# Mutating a minibinder against a bacterial cupin

The target is a bacterial cupin domain-containing protein, possibly shown as just one domain. Its binding site combines strands and loops, with exposed backbone and nonpolar patches among charged side chains.

Target sequence: MLAARSGPKRRSSSRPTDQAKHYRWDDLPREDLNPLLSRRLVTGGDMMIAHVYLKQGCIVPKHAHHNEQLTYVLEGCLRFRLGDDGEQVVDVNGGEVLCIPRDLPHEAEALADTLDVDVFNPPREDWLDGSDAYLRRPA

Starting binder, 80 residues: QRLSPAEREEAKTALRAFLIFLMFMRQEYNIQAYENREYPEESGLSAGERAELERELQRKIAALAAREEQVRAELKRLSQ

The two are predicted to dock like this:
């Protein structure tokens, strides 16, 4: 008899009636956060993928979140400053990817008009409930 | 002059808040520059006046960027 290995932990919800959902970006609502920043979101159970549209000079202020992030710039360039004091500086150009670990502080600036694809695990709850004040123009 | 560890952390906290403020100001000027370029009819300004506004905004943006780098350098010094 083979030694038993502990089985995988119970999976998060997966129901027999769940259906694949197909989206086209152009059919999704575009949320304008400020004149330089807008996005479209697709959220699954465990992941979020977003189109983020940044005009040149757009600043994403320093923040951190528990979500692991993959940032895939399709066109343009984002300058990231990573760490508590921005000690690592990386320019992410079109066709390039940056993996941002959970809880790593980061900020970004669009050095050109940029189309960015972000993937988060888990989904950004602050993006879904609108509590993402750091992205919005102050009143 | 040498700061205590608590004083150093207080100074760094203040500098981080100031950095955030400078970056928001620079973004506000970047927004104004974008609007000046893309929606010229909304300003009521002549083409010459819009060109002067663009130059003024770019000077303010550059000055803020330079100040931000000074603050980042000070933060780095305090983290040694």
């Amino acid at each position: 008899m083979l030694a038993a290995r502990s089985g995988p932990k119970r999976r998060s919800s997966s129901r027999p009636t769940d259906q694949a959902k197909h989206y086209r970006w152009d059919d999704l609502p575009r949320e304008d956060l400020n004149p330089l920043l807008s996005r479209r979101l697709v959220t699954g159970g465990d992941m979020m993928i977003a189109h983020v549209y940044l005009k040149q000079g757009c600043i994403v202020p320093k923040h951190a979140h528990h979500n692991e992030q993959l940032t895939y710039v399709l066109e343009g360039c984002l300058r990231f400053r990573l760490g508590d004091d921005g000690e690592q500086v990386v320019d992410v150009n079109g066709g390039e990817v940056l993996c941002i670990p959970r809880d790593l502080p980061h900020e970004a600036e669009a050095l050109a008009d940029t189309l960015d694809v972000d993937v988060f695990n888990p989904p950004r709850e602050d993006w879904l409930d609108g509590s993402d004040a750091y992205l919005r123009r102050p009143a | 002059q040498r700061l205590s560890p608590a004083e150093r952390e207080e100074a760094k906290t203040a500098l981080r808040a100031f950095l955030i403020f400078l970056m928001f100001m620079r973004q506000e000027y970047n927004i104004q520059a974008y609007e000046n370029r893309e929606y010229p009819e909304e300003s009521g300004l002549s083409a010459g006046e819009r060109a002067e506004l663009e130059r003024e905004l770019q000077r303010k943006i550059a000055a803020l960027a330079a100040r931000e780098e000074q603050v980042r350098a000070e933060l780095k010094r305090l983290s040694q």

All structures and binding outcomes here are computed predictions, not measurements. Every mutation is in the binder, and each variant is built from and compared with the working design, the best so far.

## Asn30→Asp, Tyr34→Phe, Glu69→Arg

On helix 1, Asn30 hydrogen-bonds to target Gly57's backbone and Tyr34 rests against target Leu36 and Lys55. On helix 2, Glu69 pairs with target Arg81. Are these mutations likely to strengthen binding?

Prediction: No, they probably weaken it greatly. No reliable binding pose emerges. Arg69 could repel target Arg81, though the other mutations may contribute. The starting design stays.

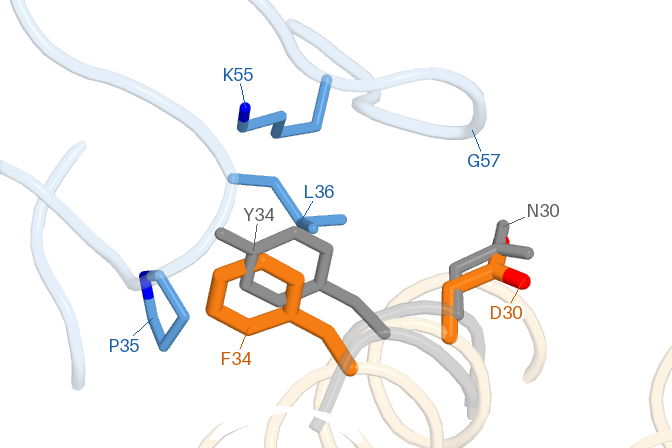
Tyr34→Phe and Asn30→Asp near target Pro35, Leu36, Lys55 and Gly57, with old side chains gray, new ones orange and target residues blue. Dashes in these pictures mark polar contacts in a single prediction; only those that persist from model to model count as bonds in the text.

## Lys12→Asn, Glu28→Leu

Lys12 grazes target Asp85, while Glu28 forms a salt bridge with target Arg137. True or false: these mutations make a weaker binder.

Prediction: True, much weaker. Asn12 remains marginal. Leu28 meets target Pro138, but the salt bridge disappears, as does binder Ile31's contact with target Arg137. Losing hold of that arginine probably outweighs a new hydrogen bond from binder Arg16 to target Asp84's backbone. Neither mutation is kept.

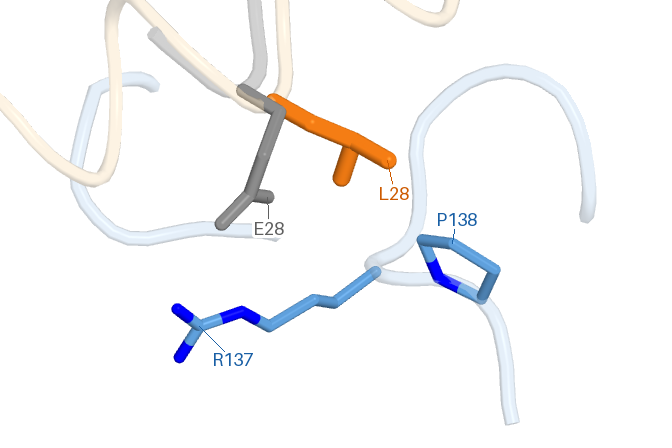
Glu28→Leu with target Arg137 and Pro138.

## Gln27→Ser, Arg72→Lys

Gln27 lies against target Ile59 and hydrogen-bonds to its backbone. Arg72, on helix 2, rests on target Arg81 and pairs with target Glu107. What would you expect from these mutations?

Prediction: Expect far weaker binding. Lys72 preserves arginine's contacts, whereas Ser27 touches target Ile59 without the hydrogen bond. Serine's short reach is the likelier cause, although neither change is tested alone. Both are dropped.

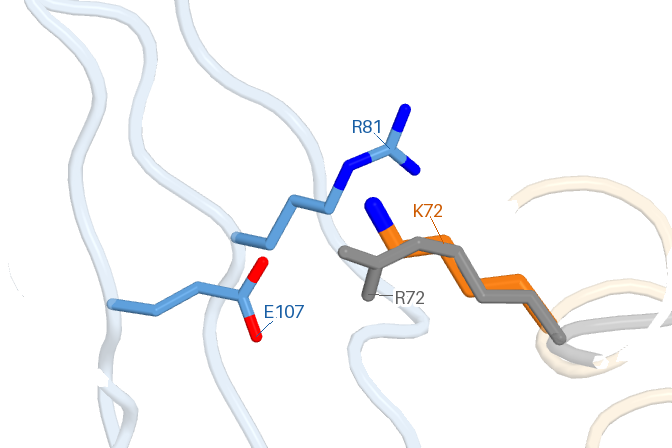
Arg72→Lys with target Arg81 and Glu107.

## Arg16→Phe, Gln27→Arg, Glu69→Asp

Arg16 pairs with target Asp85 near target Lys62, Gln27 bonds to target Ile59's backbone, and Glu69 pairs with target Arg81. Does this variant make the binder stickier?

Prediction: No, far less sticky. The model cannot place it with confidence. Phenylalanine cannot form a salt bridge, arginine lacks glutamine's hydrogen-bond acceptor, and aspartate shortens the acid's reach; any could matter. The working design stands.

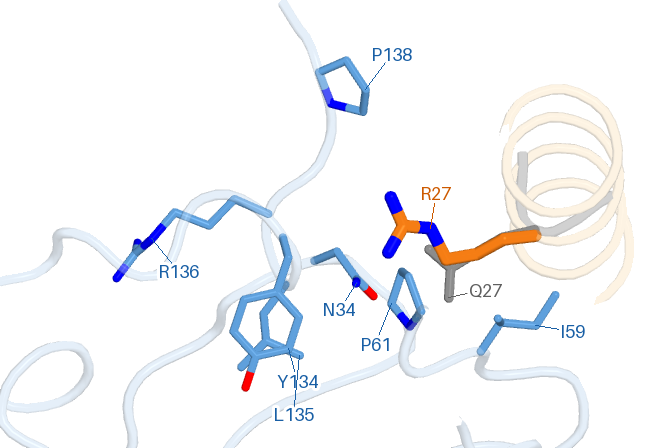
Gln27→Arg, overlaid on the earlier design's pose, near target Asn34, Ile59, Pro61 and Tyr134.

## Met23→Gln, Phe24→Tyr

In helix 1, Met23 lies against target Ile59 and Glu107, and Phe24 against target Pro61. Is this pair likely to strengthen binding?

Prediction: Yes, likely. Gln23 hydrogen-bonds to target Glu107 and the backbone of target Lys62, suggesting that an amide suits this polar spot. Tyr24 retains target Pro61 and adds target Tyr134, while binder Leu75 settles against target Asp85. The pair shares the credit, and this becomes the working design.

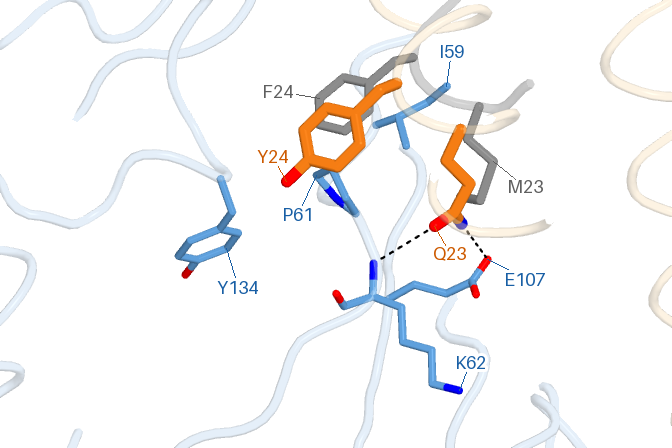
Met23→Gln and Phe24→Tyr with target Ile59, Pro61, Lys62, Glu107 and Tyr134.

## Arg26→Asn, Ser79→His

Arg26 covers target Ile59 and pairs with target Glu109. Ser79, ending helix 2, hydrogen-bonds to target Asp85. True or false: these mutations weaken binding.

Prediction: True, substantially. Both new residues only brush their partners, and binder Asn30 loses its bond to target Gly57. Asparagine presumably lacks the length and charge needed, while histidine may fit poorly in serine's place. Neither carries forward.

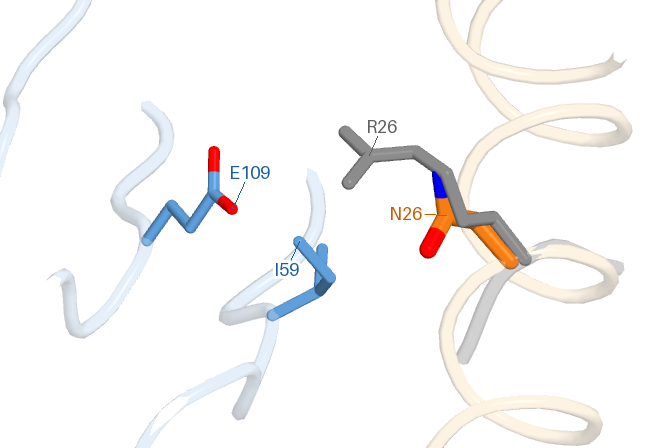
Arg26→Asn with target Ile59 and Glu109.

## Gln23→Arg, Tyr24→Ile, Tyr34→Ala

Gln23 bonds to target Lys62 and Glu107, Tyr24 touches target Pro61 and Tyr134, and Tyr34 covers target Pro35, Leu36 and Lys55. What would you expect here?

Prediction: Expect much weaker binding. Arg23 pairs with target Glu107 but loses the backbone bond and approaches positive target Arg81. Ile24 makes no lasting contact, and Ala34 scarcely reaches target Leu36. Lost packing probably outweighs the new salt bridges, including binder Glu38's with target Lys55. The variant is discarded.

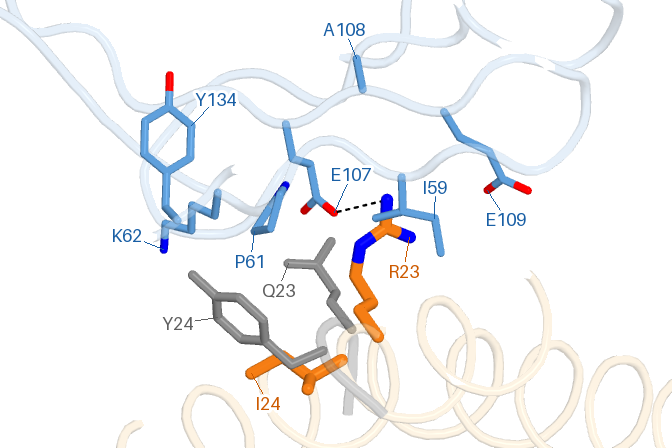
Gln23→Arg and Tyr24→Ile with target Pro61, Lys62, Glu107 and Tyr134.

## Ile20→Tyr, Tyr24→Arg

Ile20 rests on target Lys62, one helical turn from Tyr24's contact with target Pro61 and Tyr134. Does this pair make the binder stickier?

Prediction: No, about equally sticky. Tyr20 touches target Pro61 and Lys62. Arg24 keeps target Pro61 and trades target Tyr134 for a hydrogen bond to target Arg136's backbone. Gains and losses may cancel, and the working design stays.

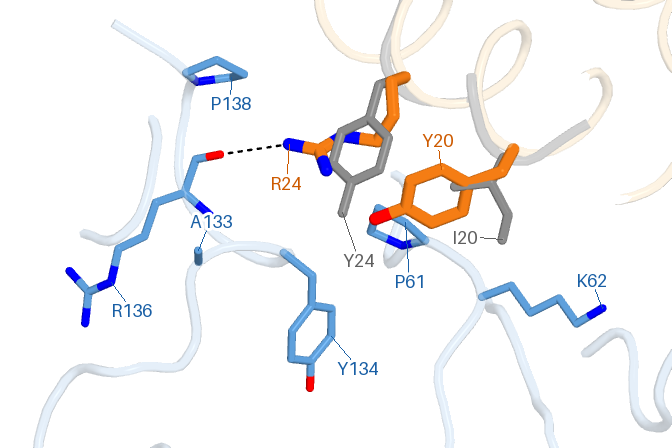
Tyr24→Arg and Ile20→Tyr with target Pro61, Lys62, Tyr134 and Arg136.

## Ile20→Val, Tyr39→Arg, Ile61→Lys

Ile20 touches target Lys62. Tyr39, in the connecting loop, and Ile61, on helix 2, make no lasting target contact. Are these mutations likely to strengthen binding?

Prediction: Yes, probably. Val20 still touches target Lys62, Arg39 grazes target Pro35, and Lys61 stays clear. These contacts do not explain the gain. All three enter the working design.

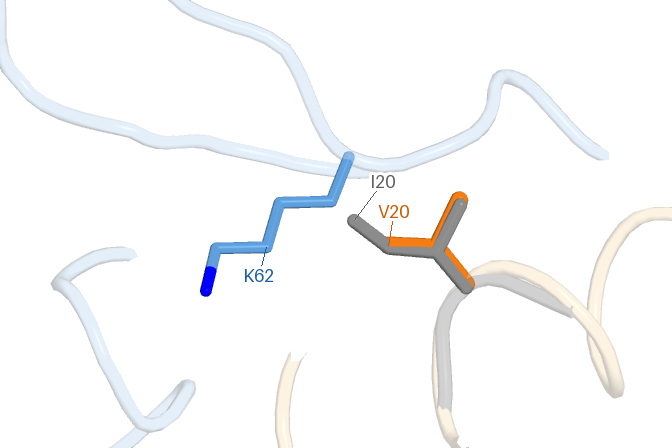
Ile20→Val with target Lys62.

## Phe18→Tyr, Tyr29→Phe

Neither helix 1 residue steadily touches the target. True or false: these mutations make a weaker binder.

Prediction: False; binding barely shifts. Both rings remain outside the interface, where adding or removing a hydroxyl probably matters little. Neither is adopted.

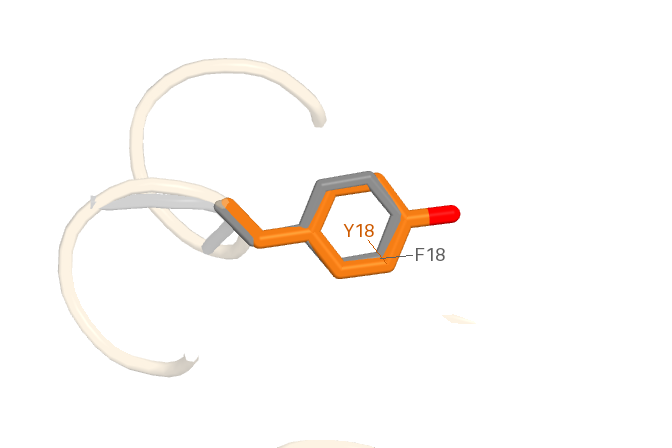
Phe18→Tyr, with no target residue close enough to draw.

## Arg2→Asn, Phe18→Tyr

Arg2, in the opening loop, has no regular target partner, nor does Phe18. What would you expect from changing both?

Prediction: Expect roughly unchanged binding. Neither replacement gains a partner, so this charge seems dispensable. The working design stands.

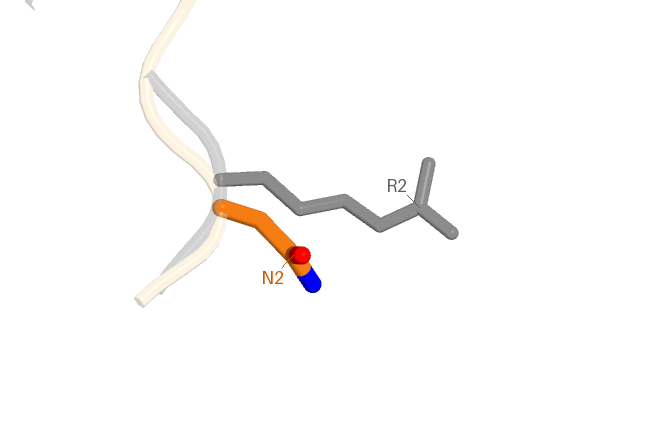
Arg2→Asn, with no target residue nearby.

## Asn30→Ile, Ile31→Thr

Asn30 bonds to target Gly57's backbone, while Ile31 nestles among target Asn34, Pro35, Leu36 and Arg137. Do these mutations make the binder stickier?

Prediction: No, less sticky. Ile30 touches target Leu36, Gly57 and Ile59, but its side chain cannot hydrogen-bond. The smaller, more polar Thr31 retains only target Pro35. The new packing apparently cannot repay these losses, and both are dropped.

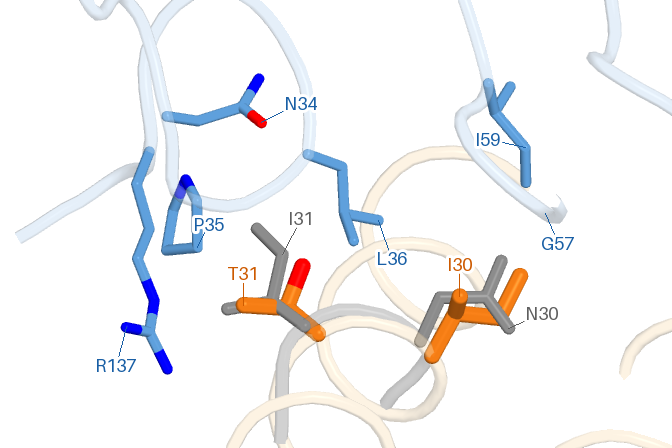
Ile31→Thr and Asn30→Ile with target Asn34, Pro35, Leu36, Gly57, Ile59 and Arg137.

## Arg16→Lys, Val20→Ser, Asn30→Tyr

Arg16 engages target Asp85 and the backbone of target Asp84. Val20 touches target Lys62, and Asn30 bonds to target Gly57. Is this variant likely to strengthen binding?

Prediction: No, it probably weakens it. Lys16 keeps only the salt bridge, Ser20 loses contact, and Tyr30 lies against target Gln56 and Gly57 without the hydrogen bond. Binder Gln23 loses its backbone bond, and binder Tyr24 exchanges its partners for target Pro138, suggesting a wider disturbance. None is kept.

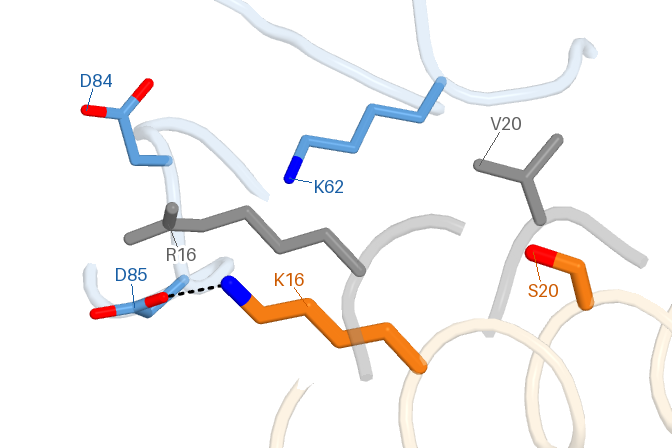
Arg16→Lys and Val20→Ser with target Lys62, Asp84 and Asp85.

## Ala17→Gly, Phe18→Tyr, Tyr29→Phe

All three helix 1 residues lack lasting target contacts. True or false: this combination weakens binding.

Prediction: False; binding stays about level. The replacements also stay clear of the target. Glycine can loosen a helix, but no cost is evident here. The working design remains.

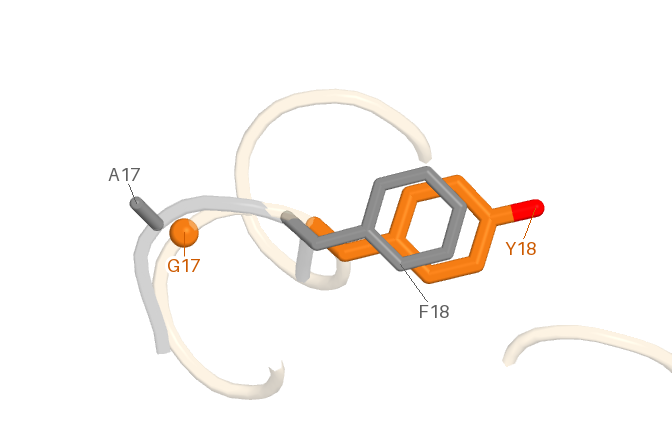
Ala17→Gly and Phe18→Tyr, with no target residue within drawing range.

## Ile31→Ser, Gln32→Met, Arg72→Glu

Ile31 fills the patch around target Pro35 and Leu36, Gln32 skims target Arg137, and Arg72 engages target Arg81 and Glu107. What would you expect?

Prediction: Expect far weaker binding. Ser31 retains only target Pro35, Met32 remains marginal, and Glu72 loses contact, perhaps repelled by target Glu107. Binder Glu69's salt bridge and binder Arg16's backbone bond also vanish. Damage on both helices probably outweighs binder Gln27's new hydrogen bond to target Asn34. The variant is discarded.

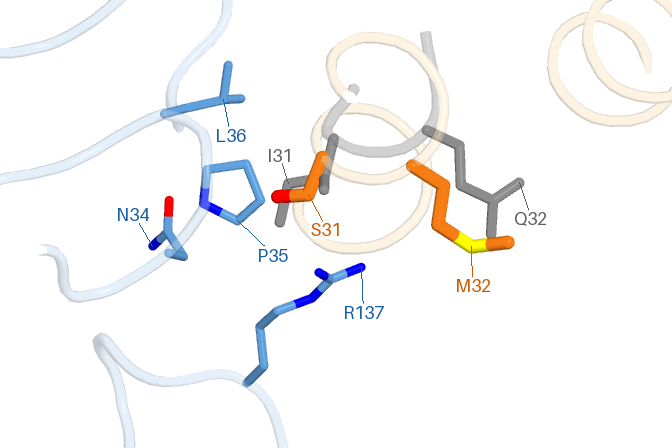
Ile31→Ser and Gln32→Met with target Asn34, Pro35, Leu36 and Arg137.

## Arg2→Asn, Ala17→Gly, Phe18→Tyr

None of these residues holds a target contact. Does changing them together make the binder stickier?

Prediction: No, about equally sticky. All remain outside the interface, which probably explains the indifference. None is adopted.

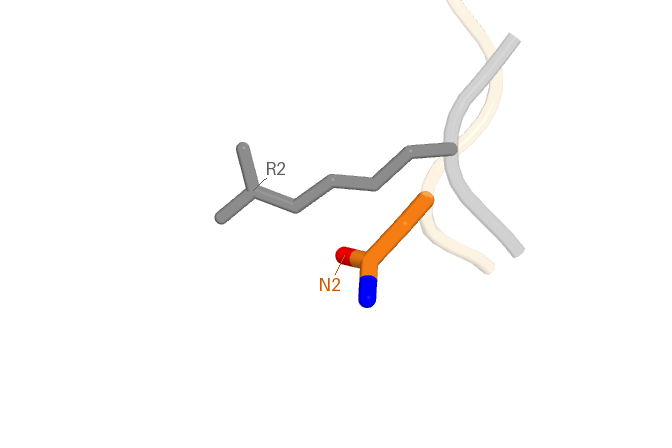
Arg2→Asn, with no target residue close enough to show.

## What this target wants

The best design carries Ile20→Val, Met23→Gln, Phe24→Tyr, Tyr39→Arg and Ile61→Lys. It has a confidently modelled interface and is predicted to bind much more strongly than the start.

Final binder: QRLSPAEREEAKTALRAFLVFLQYMRQEYNIQAYENRERPEESGLSAGERAELERELQRKKAALAAREEQVRAELKRLSQ

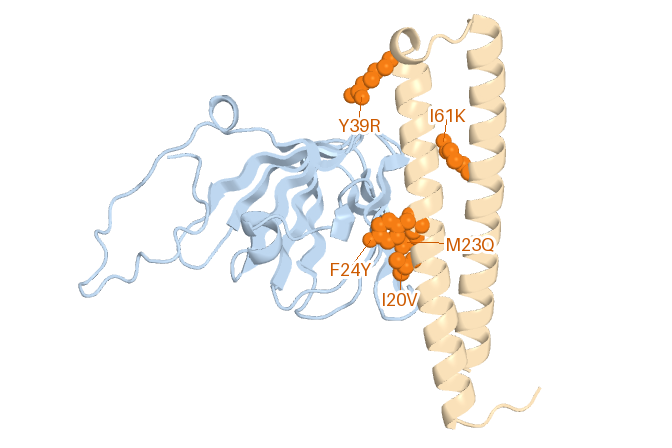
The final complex, with the target pale blue, the binder pale orange and side chains differing from the start as orange spheres.

Because mutations come in groups, individual preferences remain inferences. At the center, the predictions favor amides: binder Gln23, Gln27 and Asn30 bond to the backbone of target Lys62, Ile59 and Gly57, respectively. Around them, they favor substantial packing residues: binder Ile31 and Tyr34 over target Pro35 and Leu36, and binder Tyr24 over target Pro61. Arginine at binder position 24 is tolerated alongside Tyr20, though the best design uses valine at 20.

The predictions also favor complementary charges. Binder Arg16, Arg26 and Arg72 meet target Asp85, Glu109 and Glu107, respectively; binder Glu28 and Glu35 meet target Arg137; and binder Glu69 meets target Arg81. Small, polar binder Ser79 adds a hydrogen bond to target Asp85.

They disfavor removing or reversing these charges, replacing the backbone-bonding amides, and shrinking binder Ile31 or Tyr34. The changes tried at binder positions 2, 17, 18 and 29 make little predicted difference.